User: The target is a DUF4325 domain-containing protein from Streptococcus suis, possibly just one domain of it, and the binder is a nanobody.

Target sequence: MITIRLNFKKSLIAISGREFGKDVYRNQIRNYLVGNEPVSLEFPDNIEAVASSFPQGLFSEELEKIGYEGVRKKYSVHSNVDGFVENFWESFE

Starting nanobody: DVQLQASGGGSVQAGGSLRLSCVASQNVLSFQVVGWYRQVPGSQRERVALIFGDTPFYAGSVEGRFTISRDNAKNSIYLQMNNLKPEDSAVYYCRAYTDRDYWGQGTQVTVSS

Predicted starting complex, target first:
């Protein structure tokens, strides 16, 4: 299990954007991946909402490699914000 | 400077409904996020519902029972609370956010079994 603590500006409450998602993957996730080892993504408490475009960008490369079912099996999401994880995966599709 | 005035709290029995209102001193579309939060003494303030863009987001504990909305003509944010439970008892605060927070003064909701 690889645990990645994602970092965002403290002034952000809600995040969106496919390109922003791709940048976060490239800058904060890609270099820590080890084969098919499971990954835990930890979101900071200031992020309370995620629009669907963000996870679509975040996982765009992984979707091409392992598909939607593969992403759901490989990645877990954690947050102290009640309902965040459910909202995150619902926004992803 | 933005002012938010919350109202609509009160006492109801479990299963009842309440509608909270929050009037803003300026246009509610000008904020990145508007929403409702609640706090029980001794705990941190928690997200109940918020609107980002045109999309509402809800805490898991209230989904299906609460509905957040806004009326831009009245500079108002609403929370319709249905099928209330004792664990919903709290002070409810409205919030408006851009690059700084604006909070209402709070309105007490008390749900008795």

Where is the site?

Advisor: It spans the target's loops at S11 to S16, E48 to A51 and V81 to G83, plus neighbouring helical residues such as N87. Numbering runs sequentially along each chain, without an antibody scheme. All structures and outcomes are computed, not measured, with each effect judged by comparing predicted interfaces.

User: In the nanobody's CDR3, R95 forms a salt bridge with target E48, while Y97 hydrogen-bonds to the S11 backbone and rests on I13. How would R to K at position 95 with Y to V at position 97 change the interaction?

Advisor: They would weaken it greatly, by prediction, leaving no reliable pose. Lysine's shorter reach and the missing tyrosine ring could both matter. The starting design remains the parent, meaning the best so far.

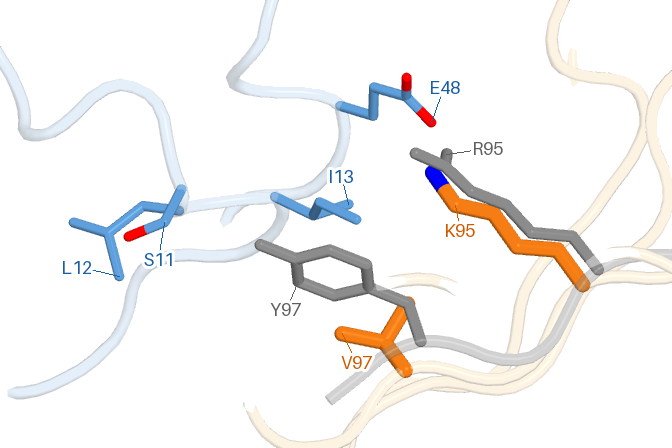
The swaps to K95 and V97 beside target S11, I13 and E48, with old side chains gray, new ones orange and target residues blue. Dashes in these pictures mark polar contacts in a single prediction; the text counts only contacts that most of the models share.

User: F57 in CDR2 lies against target A49, V50 and N87. Rate F to N at position 57: helps, hurts, or neutral?

Advisor: Hurts badly in the model, and the binder's placement becomes uncertain. A small polar amide probably cannot replace a ring on this largely nonpolar patch.

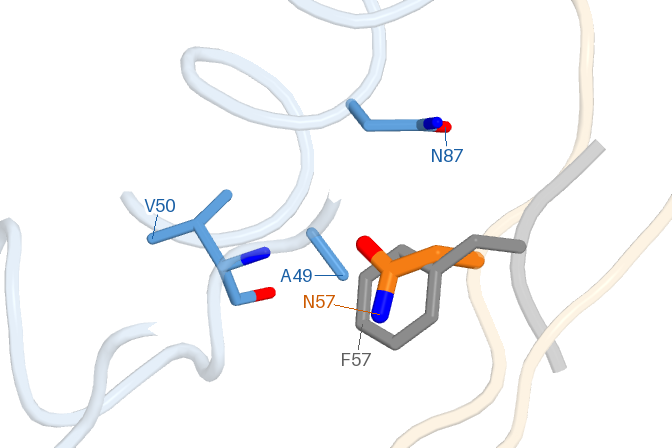
The swap to N57 beside target A49, V50 and N87.

User: Q32 in CDR1 grazes target I13 and A14, and L50 in CDR2 contacts A49. Does Q to N at position 32 with L to A at position 50 damage the interface?

Advisor: Yes, predicted binding suffers severely, with no dependable pose. Alanine may leave a gap over A49, though neither swap is isolated.

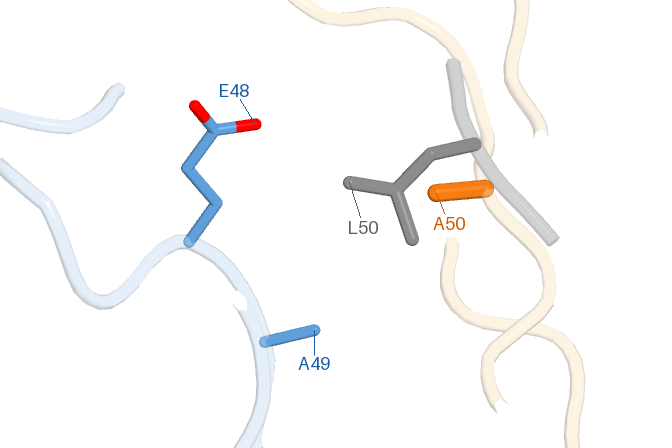
The swap to A50 beside target E48 and A49.

User: Is L to H at position 50 with Y to A at position 97 an improvement? The old residues meet target A49, and S11 and I13, respectively.

Advisor: No, a large predicted step backward. No convincing complex emerges, perhaps because nonpolar contact is disturbed on both loops at once.

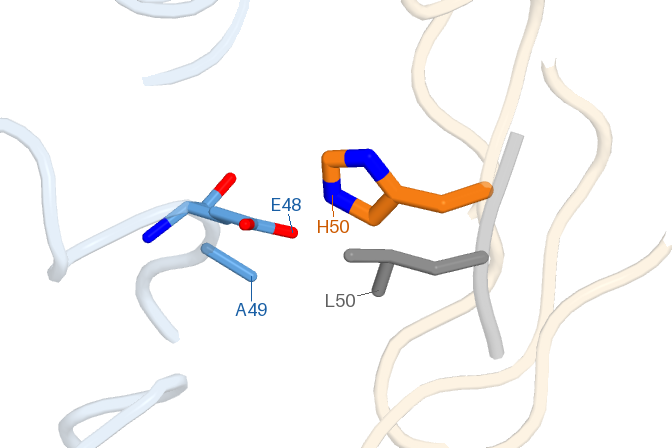
The swap to H50 beside target E48 and A49.

User: V33 in CDR1 sits against target I13. What does V to L at position 33 do to the strength of the complex?

Advisor: Weakens it, according to the prediction. The pose is uncertain, but the longer leucine may crowd I13.

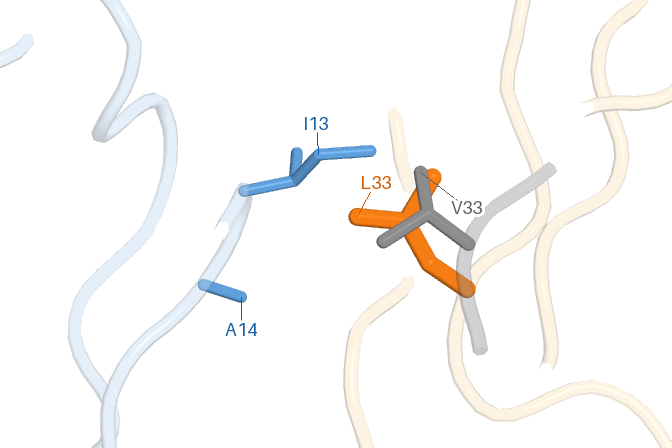
The swap to L33 beside target I13 and A14.

User: Is Y to I at position 97, replacing the tyrosine on target S11 and I13, expected to keep, gain or lose binding?

Advisor: It is expected to lose some. I97 still touches I13, but the S11 hydrogen bond goes, as does binder V33's contact with I13. Hydrophobic bulk alone seems insufficient here.

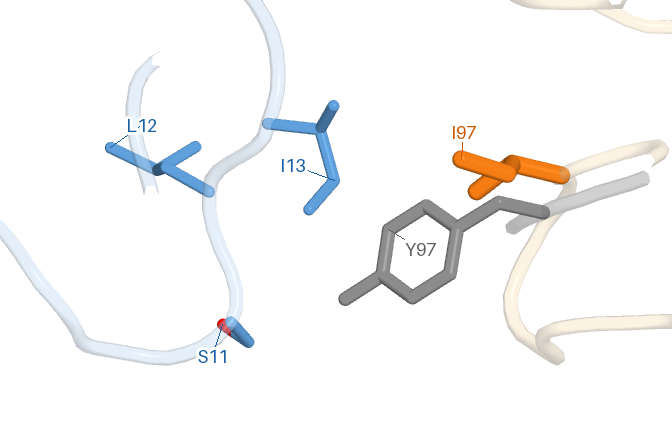
The swap to I97 beside target S11, L12 and I13.

User: How would R to M at position 95, replacing target E48's salt-bridge partner, change the interaction?

Advisor: It would weaken it sharply in the model, with no trustworthy pose. Methionine is long but neutral, so this lone swap suggests that pairing with E48 matters.

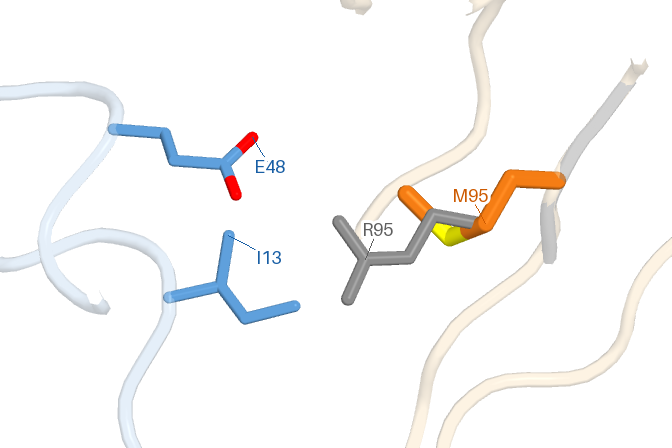
The swap to M95, overlaid on the parent's pose, beside target I13 and E48.

User: F52 in CDR2 covers target A14, I15, S16 and A51, and R95 pairs with E48. How do you rate F to L at position 52 with R to S at position 95?

Advisor: The pair is predicted to hurt greatly, and no clear arrangement emerges. Losing arginine could explain that alone, so leucine's effect is unknown.

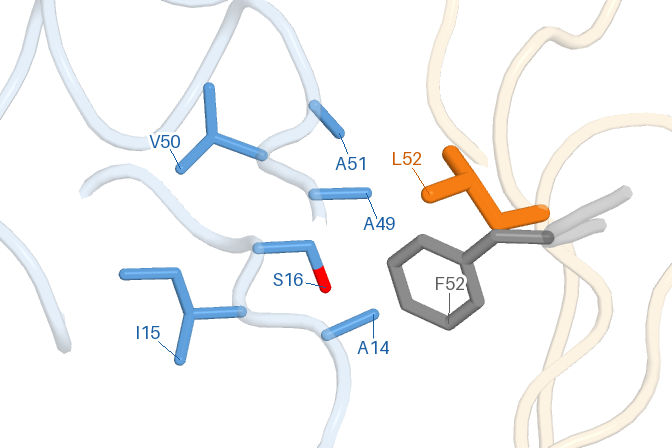
The swap to L52 beside target A14, I15, S16 and A51.

User: Neither T55 in CDR2 nor D101 in CDR3 steadily touches the target. Does T to E at position 55 with D to S at position 101 damage the interface?

Advisor: No, predicted binding benefits, and this candidate becomes the parent. E55 rests on target A51 and hydrogen-bonds to the S52 backbone, while S101 makes no steady contact. S52 begins a helix, where exposed backbone amides often welcome a carboxylate. That is a plausible reason, though the swaps are not separated.

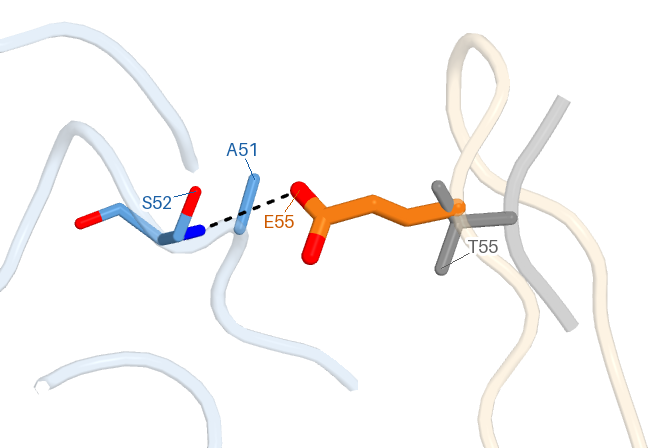
The swap to E55 beside target A51 and S52.

User: In this parent, Y97 still meets target S11 and I13. Is Y to I at position 97 an improvement here?

Advisor: No, again a predicted step backward. I97 keeps contact with I13, but the S11 bond and binder V33's packing vanish as before, probably with the same cost.

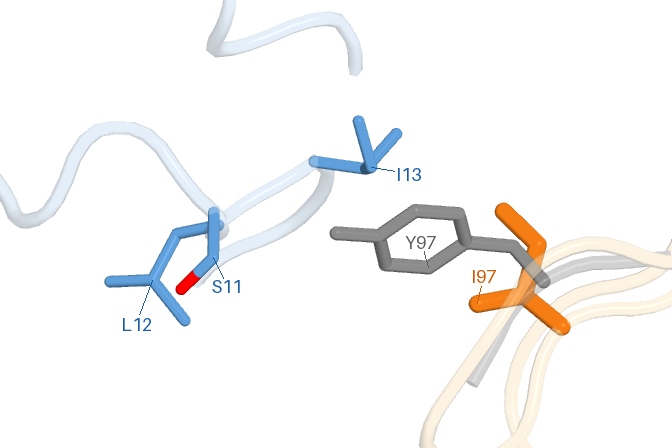
The swap to I97 near target S11, L12 and I13.

User: F52 spans target A14 to S16 and A51, while Y58 in CDR2 brushes G83 and N87. What does F to M at position 52 with Y to N at position 58 do?

Advisor: It weakens the modelled complex. M52 touches A14, A49 and A51 but gives up I15 and S16, and N58 only skims D82, G83 and N87. Binder E55 gains a hydrogen bond to target S52, while framework R47 loses its packing against target V81. Methionine may cover the loop less well than a flat ring, but either swap could be responsible.

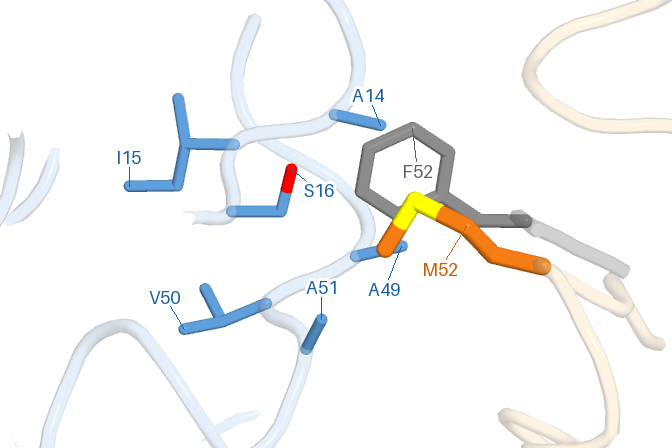
The swap to M52 beside target A14 to S16 and A49 to A51.

User: G53 in CDR2 has no stable target contact. Should G to D at position 53 keep, gain or lose binding?

Advisor: It is expected to gain, and D53 joins the parent. It settles against target A51, and binder E55 adds a hydrogen bond to the S52 side chain. Replacing flexible glycine may both add contact and steady CDR2.

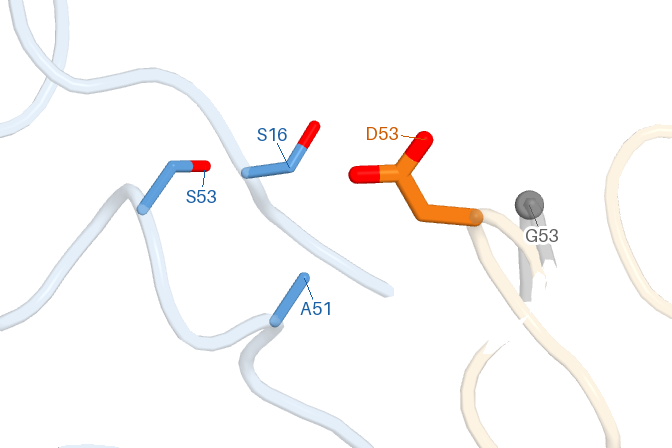
The swap to D53 beside target S16, A51 and S53.

User: L29 in CDR1 makes no lasting target contact. How would L to S at position 29 change the interaction?

Advisor: The prediction is essentially unchanged, presumably because serine does not engage the target either. The parent keeps L29.

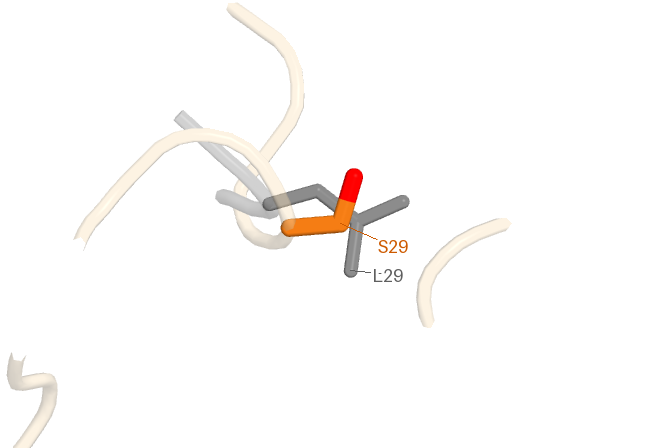
The swap to S29, with no target residue near enough to draw.

User: F57 lies on target A49, V50 and N87, and Y97 meets S11 and I13. Rate F to M at position 57 with Y to L at position 97.

Advisor: Hurts heavily in the prediction, leaving no credible pose. Both replacements are hydrophobic, so ring shape or the tyrosine's hydrogen bond may be what is missing.

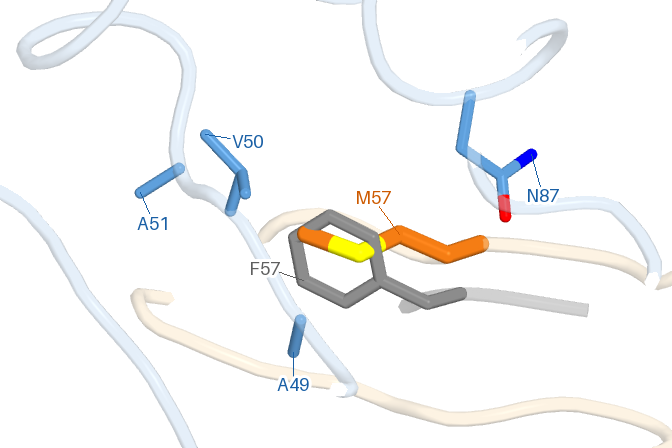
The swap to M57 beside target A49, V50, A51 and N87.

User: L50 touches target A49, and F52 covers A14 to S16 and A51. Does L to D at position 50 with F to K at position 52 damage the interface?

Advisor: Yes, computed binding suffers greatly, and the binder cannot be placed reliably. Burying charges against this mostly nonpolar surface is probably costly.

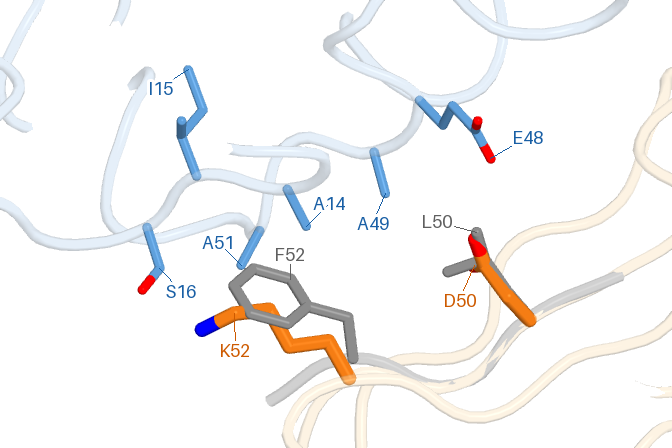
The swaps to D50 and K52, overlaid on the parent's pose, beside target A14 to S16, E48, A49 and A51.

User: P56 in CDR2 and D99 in CDR3 lack steady target contacts. Is P to I at position 56 with D to G at position 99 an improvement?

Advisor: Yes, a predicted improvement, and both enter the parent. Neither new residue steadily touches the target. Framework S61 regains its starting hydrogen bond to target D82, and binder L50 loses contact with A49. These contacts do not clearly explain the gain.

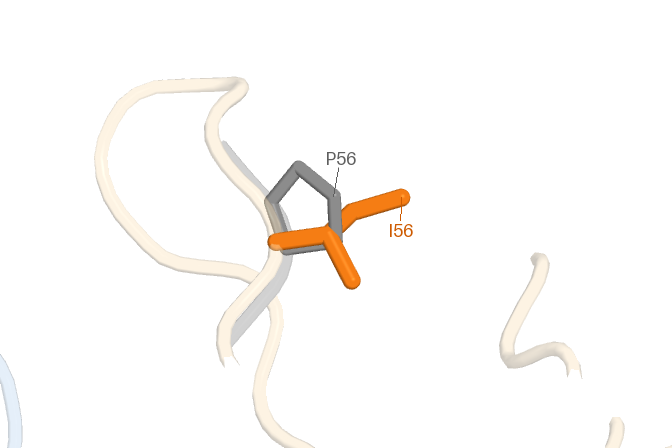
The swap to I56, with no target residue near enough to draw.

User: L29 in CDR1 and D54 in CDR2 have no consistent target partners. Does L to S at position 29 with D to G at position 54 keep, gain or lose binding?

Advisor: It is expected to keep it. Neither replacement engages the target, and the parent stands.

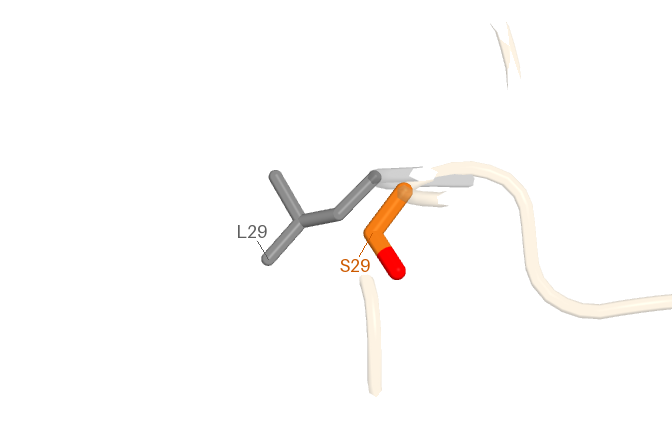
The swap to S29, with no target residue in drawing range.

User: Which design is best overall?

Advisor: The one carrying D53, E55, I56, G99 and S101. It is predicted to be far better than the start, with a confidently modelled interface.

Its sequence: DVQLQASGGGSVQAGGSLRLSCVASQNVLSFQVVGWYRQVPGSQRERVALIFDDEIFYAGSVEGRFTISRDNAKNSIYLQMNNLKPEDSAVYYCRAYTGRSYWGQGTQVTVSS

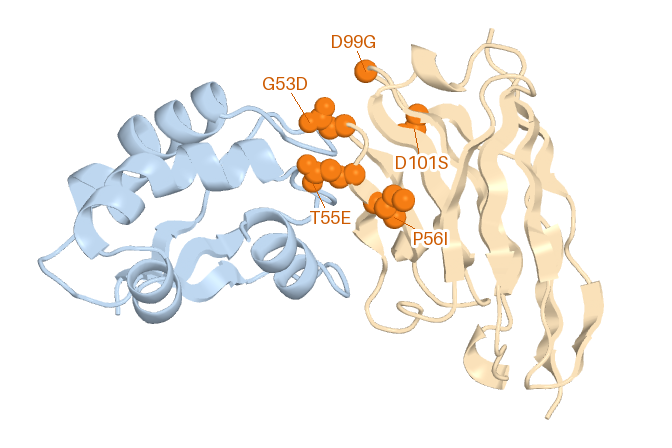
The whole final complex, with the target pale blue, the binder pale orange and side chains that differ from the start as orange spheres.

User: What does this target want from a binder?

Advisor: The predictions favor aromatic rings on its loops: binder F52 across target A14 to S16 and A51, F57 on A49, V50 and N87, and Y97 on I13 with a hydrogen bond to the S11 backbone. They also favor compact V33 beside target I13, positive R95 opposite E48, and acidic D53 and E55 around A51 and S52. Framework Y37, R47 and S61 supply hydrogen bonds among target E48, D82 and N87, though no candidate varies them.

The predictions argue against trading those rings for smaller or aliphatic side chains, lengthening V33, neutralizing R95, or putting charges at binder positions 50 and 52 together. They favor keeping that core and making changes at its edges.